# Shaping an antibody against a DUF3343 protein

Our starting design is an antibody Fv modelled against a DUF3343 domain-containing protein from unclassified Bacillota. Every structure and binding outcome here is computed, not measured.

Target: MFSYLFTFRSQTAAQSGRRILYEAGLWTQLRRAPQEVSSLGCTWGVYVEGADGVHAAQLLRAWSSPVSGAYRVHPNGFLEKAQL

Starting design: VH: DVQLQESGPSLVKPSQTLSLTCSVTGDSVSDQYWSWIRKFPGNRLEYMGYVEFDGNTYYNPSLKSRISITRDTSKNQYYLDLNSVTTEDTATYYCANGPLRYWGQGTLVTVSA VL: DIVLTQSPATLSVTPGNSVSLSCRASQSVDVFLHWYQQKSHESPRLLIKAATMLQSGIPSRFSGSGSGTDFTLSINSVETEDFGMYFCQQGGGSPKTFGGGTKLEIK

Folding the sequences together gives this model.
């Protein structure tokens, strides 16, 4: 279950962030970000399994990944801005 | 939930190509990283390589001239081809996702004359 | 290749006691060291990722520590279901490599 979303302003940045998480053993999905968090439809997202959200934020920060936003993904699809 | 299942021959003759299929359900082959691992008699595990979401591959240098990992996104499958096998390639072969979180059940392949 | 040396090769333990399993890397893998359990006739099961991160669904009696070259898997109050092989695996270097394993036997 992918319960966290980290957004990036480019696909290249999202792929690089995803690689960091992959090397740490986290399972992720790379998608275009949902429209409600993408002002131009060009924002990319890395979805992370629920239990790994806090660790993912720590890893991305430690490796200076240019995350533009972080959200908790609720079962009904609602995106809650996360302070991670 | 992601499920992986290996299929292919259980017996291959020396000098032939070992060909295995991994069938994936619960996620798309085109969106993820997918790996092959083998376990030799005596409990030694070897990481063989992966194919990533854009189709690029990585192969363990010990296998690089003999190994090919490919995929068919329309069938949601990915494949292992290992050329010119010898008896030393006898092992249980596993498919797994990139982080090695989800594993297939494993398939024993014996290389014997 | 980065060599992972696991010790001891075999560890016999009475259920209820605690144990520690060692994995030592020939060069630094930072935190990119993972622990797996493999029971007879089963596929490997991920226990700990990135040295210290407990995988969802794994009992809290399992924990991991270390960074760089020295890593430990700890099992507090071993249960009869815990016997089997334990492998470490590194993703910090290329190729990815596994340790030789530690067999945990119930005494």
């Amino acid at each position: 279950m992918f319960s966290y979303l980290f957004t990036f302003r480019s696909q290249t940045a999202a792929q690089s962030g995803r690689r960091i998480l992959y090397e740490a053993g986290l399972w992720t999905q790379l998608r275009r970000a949902p429209q409600e968090v993408s002002s131009l439809g060009c924002t990319w997202g890395v979805y992370v399994e629920g239990a790994d959200g806090v660790h993912a934020a720590q890893l991305l920060r430690a490796w200076s990944s240019p995350v533009s936003g972080a959200y908790r993904v609720h079962p009904n699809g609602f995106l809650e801005k996360a302070q991670l | 939930d992601v499920q992986l299942q290996e299929s292919g021959p259980s017996l291959v003759k020396p000098s032939q190509t070992l060909s295995l299929t991994c069938s994936v359900t619960g996620d798309s082959v085109s969106d993820q990283y997918w790996s092959w691992i083998r376990k030799f008699p005596g409990n030694r595990l070897e990481y063989m390589g992966y194919v990533e979401f854009d189709g690029n591959t990585y192969y363990n240098p010990s296998l690089k001239s003999r190994i090919s990992i490919t995929r068919d996104t329309s069938k949601n499958q990915y494949y292992l081809d290992l050329n010119s096998v010898t008896t030393e390639d006898t092992a249980t072969y596993y498919c797994a996702n990139g982080p090695l979180r989800y594993w297939g059940q494993g398939t024993l392949v014996t290389v014997s004359a | 290749d980065i060599v992972l040396t696991q010790s001891p090769a075999t560890l016999s333990v009475t259920p209820g006691n605690s144990v520690s399993l060692s994995c030592r890397a020939s060069q630094s893998v930072d935190v990119f060291l993972h622990w797996y359990q493999q029971k007879s006739h089963e596929s490997p099961r991920l226990l700990i990722k990135a040295a210290t991160m407990l995988q969802s669904g794994i009992p809290s009696r399992f924990s991991g520590s270390g960074s760089g070259t020295d890593f430990t898997l700890s099992i507090n109050s071993v249960e009869t279901e815990d016997f089997g092989m334990y492998f470490c695996q590194q993703g910090g270097g290329s190729p990815k490599t596994f340790g030789g394993g530690t067999k945990l036997e119930i005494k």

Numbering is sequential along each chain. Binder residues carry VH or VL; unlabelled residues are the target's.

VH P99 lies against Y22, G25, L26 and W27, while VH Q32, VH W34, VH N97 and VH Y102 also gather around W27. The light chain covers E23, A24 and W63, and salt bridges reach R19, E23, R31 and D52.

## Step 1

VH Y33 in CDR-H1 rests against R18 and Y22, and VH F53 in CDR-H2 against Q15. Is VH Y33W with VH F53G likely to strengthen binding?

Result: Yes, likely. This becomes the current lead.

The tryptophan keeps only Y22, and the glycine has no steady partner. The VH E52 salt bridge to R19 and the VH G98 hydrogen bond to Y22 also go, so the contacts do not explain the gain.

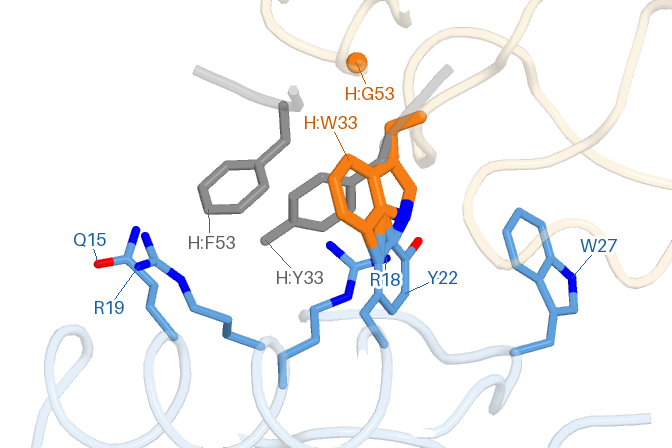
VH Y33W and VH F53G, old side chains gray and new ones orange, with target Q15, R18, R19 and Y22 in blue. Throughout, dashed lines are the polar contacts of just the one model drawn; the text counts only contacts that most of the models share.

## Step 2

VH W33 touches Y22; VL H34 in CDR-L1 touches A24 and hydrogen-bonds to the E23 backbone. Do VH W33F and VL H34F make the association less stable?

Result: Yes, it is predicted to become far less stable.

VH F33 retains Y22 and VL F34 meets A24 and G25, but VL D30 leaves W63. Phenylalanine cannot supply histidine's hydrogen bond, a plausible cost, though the changes are not separated.

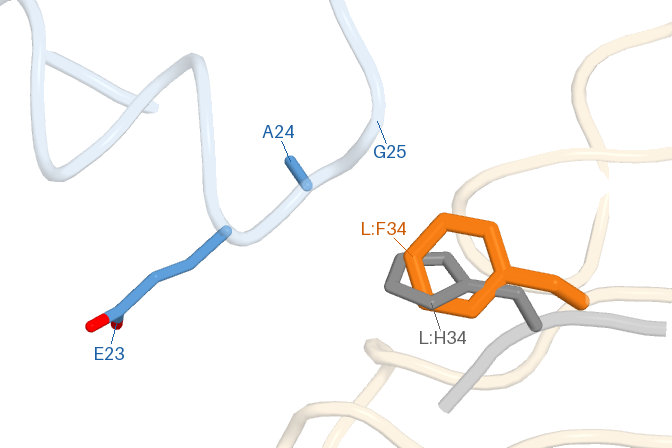
VL H34F beside target E23, A24 and G25.

## Step 3

VH N56 in CDR-H2 has no lasting target contact. Does VH N56D favour binding or disfavour it?

Result: Neither, the prediction suggests, and the current lead stays.

Aspartate also finds no partner, probably leaving its charge too distant to matter.

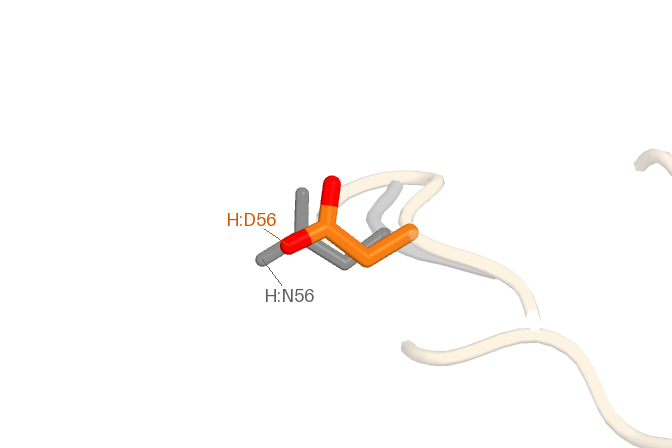
VH N56D, with no target residue near enough to draw.

## Step 4

VL V31 in CDR-L1 leans on W63, while VL S56 in CDR-L2 grazes A51. Should we consider VL V31G with VL S56T a downgrade from the current lead?

Result: Yes, a predicted downgrade.

Threonine still only brushes A51, glycine gives up W63, and VH Y102 comes away from W27. Reduced packing on both tryptophans may be responsible.

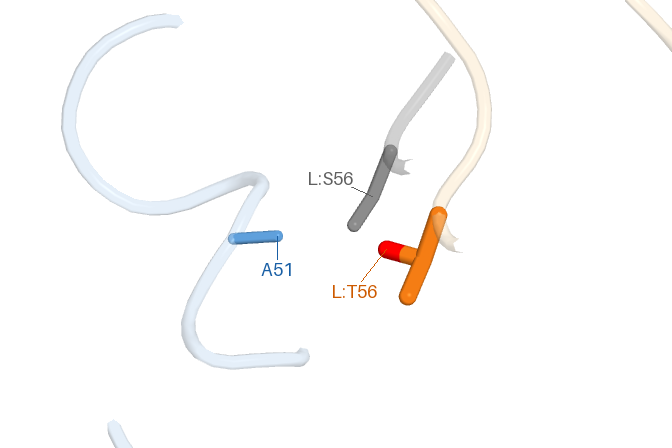
VL S56T beside target A51.

## Step 5

VH Q32 in CDR-H1 lies against W27 and hydrogen-bonds to R18 and the T28 backbone; VH W33 touches Y22. Is the variant with VH Q32D and VH W33F a stronger binder?

Result: No, it is modelled as weaker.

Aspartate forms a salt bridge with R18 and a hydrogen bond to W27, and phenylalanine meets R18 and Y22. These may not repay the loss of glutamine's packing and T28 bond, or of the VH Y102 bond to E49.

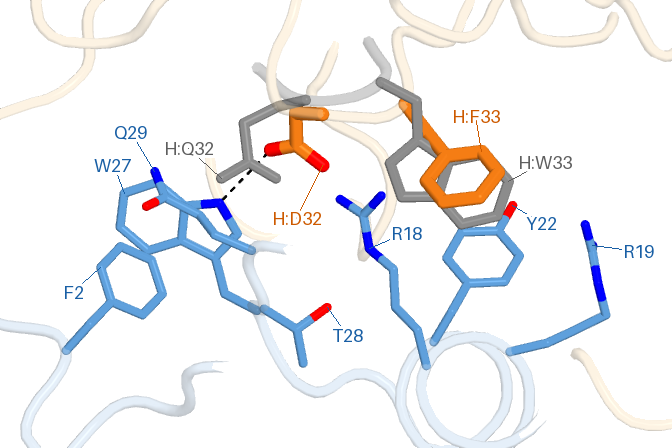
VH Q32D and VH W33F near target R18, Y22, W27 and T28.

## Step 6

VH Q32 links R18, W27 and T28, and nearby VH W34 also presses on W27. Is VH Q32R with VH W34F likely to strengthen binding?

Result: No, it probably weakens it.

Both new residues touch W27, and arginine reaches Q29. However, glutamine's hydrogen bonds vanish and VH P99 loses Y22, suggesting a poorer fit, to which either change could contribute.

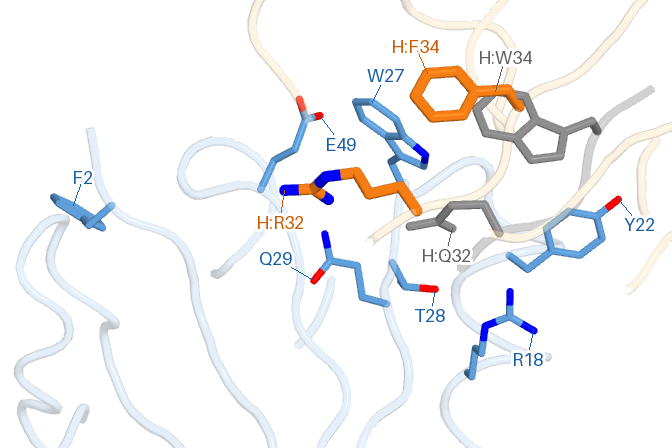
VH Q32R and VH W34F near target R18, W27, T28 and Q29.

## Step 7

VL F32 in CDR-L1 nestles among E23, A24 and W63. Does VL F32Y make the association less stable?

Result: Yes, it is expected to be far less stable.

No reliable bound arrangement emerges, so new contacts are unknown. Perhaps the added hydroxyl lacks room or a hydrogen-bond partner.

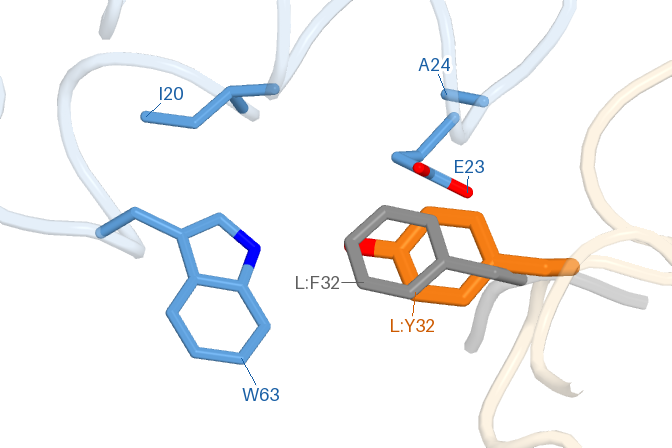
VL F32Y among target I20, E23, A24 and W63.

## Step 8

VH Q32 contacts R18, W27 and T28, while VL D30 in CDR-L1 rests on W63. Does VH Q32N with VL D30S favour binding or disfavour it?

Result: It disfavours it, as computed.

Asparagine touches and hydrogen-bonds to W27 but, one carbon shorter, seems unable to reach T28. Serine only skims W63, and VH P99 loses Y22. Either change may be costly.

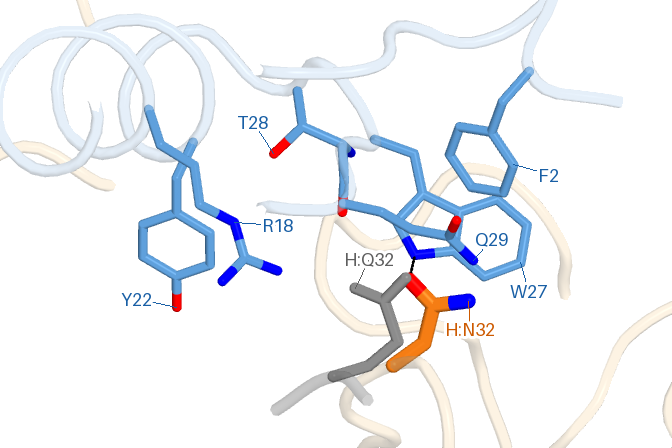
VH Q32N near target R18, W27 and T28.

## Step 9

VH W33 sits against Y22. Should we consider VH W33Y, which restores the starting residue, a downgrade?

Result: No, essentially a lateral move in the prediction. The current lead keeps tryptophan.

Tyrosine holds Y22, and the VH G98 bond to Y22 returns. Since either ring serves, the gain in step 1 probably owes more to VH F53G.

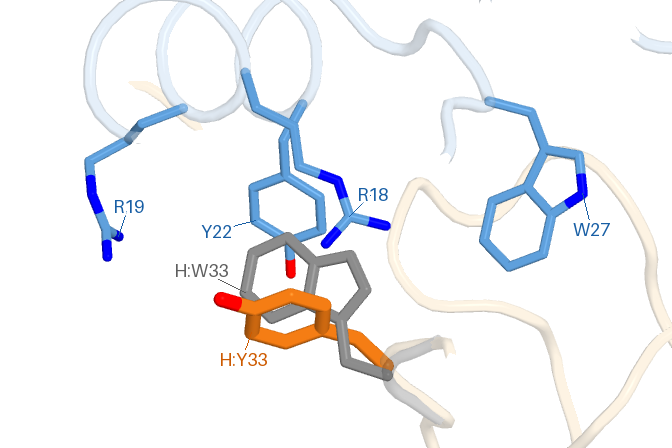
VH W33Y near target R18, R19, Y22 and W27.

## Step 10

VH R101 in CDR-H3 forms a salt bridge with E49, and VH W33 touches Y22. Is the variant with VH W33F and VH R101Y a stronger binder?

Result: No, it is predicted to be far weaker.

Its placement is too uncertain to assign contacts. Losing the positive charge opposite E49 is a reasonable suspect, though VH W33F may contribute.

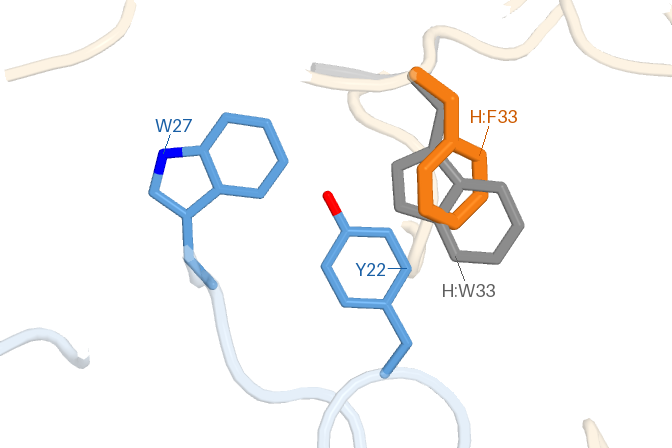
VH W33F, laid onto the earlier design's pose, near target Y22 and W27.

## Step 11

VH D27 in CDR-H1 hydrogen-bonds to W27, while VH R101 pairs with E49. Is VH D27S with VH R101I likely to strengthen binding?

Result: No, it probably weakens it greatly.

Again there is no dependable pose. Isoleucine cannot form a salt bridge, adding to the suspicion that the arginine matters.

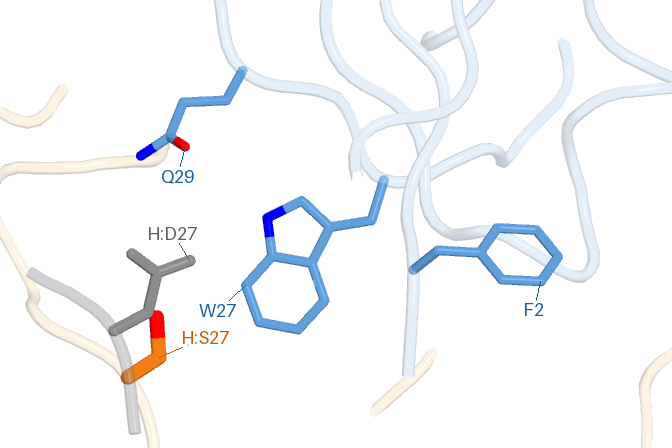
VH D27S near target F2, W27 and Q29.

## Step 12

VH R101 pairs with E49, and VL F32 covers E23, A24 and W63. Do VH R101I and VL F32N make the association less stable?

Result: Yes, its computed stability falls sharply.

The complex cannot be placed with confidence. A charge and an aromatic ring go together, and either loss might suffice.

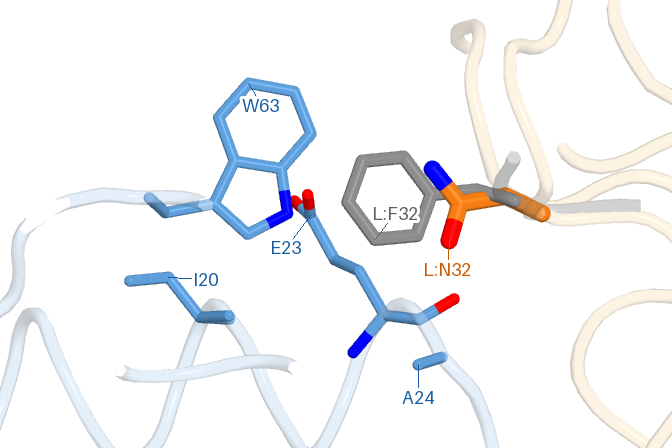
VL F32N among target I20, E23, A24 and W63.

## Step 13

VH Y50 in CDR-H2 hydrogen-bonds to R19 in the starting design but has no steady partner in the current lead. Does VH Y50Q favour binding or disfavour it?

Result: It is predicted to favour it, and the variant becomes the current lead.

Glutamine hydrogen-bonds to Y22. Its flexible amide apparently suits a spot where the rigid ring offers the target little.

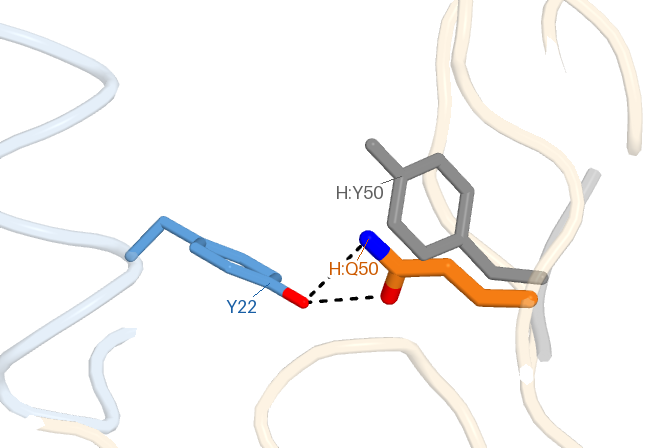
VH Y50Q beside target Y22.

## Step 14

VH D27 hydrogen-bonds to W27, and VH N56 has no regular contact. Should we consider VH D27V with VH N56D a downgrade?

Result: No, a predicted upgrade. Both changes join the current lead.

Valine settles against W27, framework VH V2 gains M1 and W27, and VH Q32 trades its R18 hydrogen bond for one to W27. VH D56 remains unengaged and seemed neutral in step 3, so nonpolar packing by valine is the likelier cause.

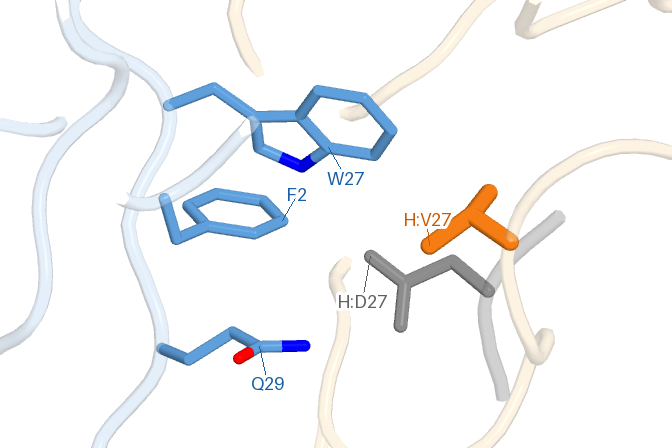
VH D27V near target F2, W27 and Q29.

## Step 15

VH G98 in CDR-H3 hydrogen-bonds through its backbone to Y22. Is the VH G98T variant a stronger binder?

Result: No, it is expected to be weaker.

Threonine touches Y22 without that bond. VH W33 gains R19, but VH W34 loses W27 and VH Y102 loses its bond to E49. A branched side chain may disturb a loop shape that glycine allows.

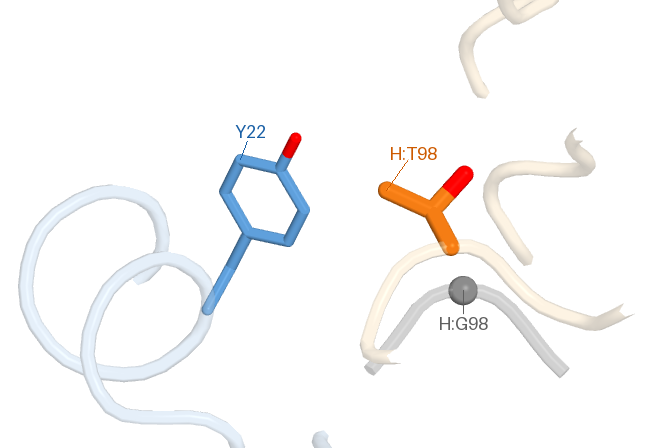
VH G98T beside target Y22.

## What the target wants

The best design comes from step 14 and carries VH D27V, VH Y33W, VH Y50Q, VH F53G and VH N56D. Its interface is confidently modelled, and it is predicted to be far better than the start.

Final design: VH: DVQLQESGPSLVKPSQTLSLTCSVTGVSVSDQWWSWIRKFPGNRLEYMGQVEGDGDTYYNPSLKSRISITRDTSKNQYYLDLNSVTTEDTATYYCANGPLRYWGQGTLVTVSA VL: DIVLTQSPATLSVTPGNSVSLSCRASQSVDVFLHWYQQKSHESPRLLIKAATMLQSGIPSRFSGSGSGTDFTLSINSVETEDFGMYFCQQGGGSPKTFGGGTKLEIK

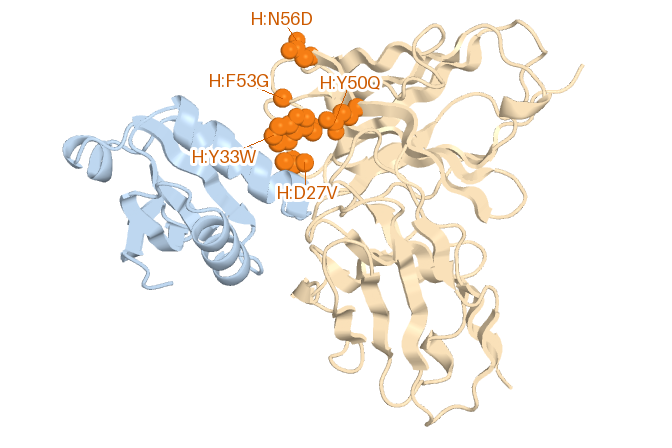
The final complex, target pale blue and binder pale orange, with side chains that differ from the start as orange spheres.

The predictions favour surrounding W27 with nonpolar surface from VH V27, VH W34, VH P99 and VH Y102, alongside VH Q32, whose amide reaches the T28 backbone. Around Y22, they favour tryptophan or tyrosine at VH 33, a hydrogen-bonding glutamine at VH 50 and glycine at VH 98. Glycine also seems preferable to phenylalanine at VH 53. Across E23, A24 and W63, they favour the plain ring of VL F32.

On the weaker evidence of paired changes, they also favour keeping VL V31 for packing, VL H34 for hydrogen bonding and VH R101 for positive charge, and disfavour replacing VH Q32. The clearest things to avoid, each predicted from a single change, are a ring hydroxyl at VL 32 and threonine at VH 98.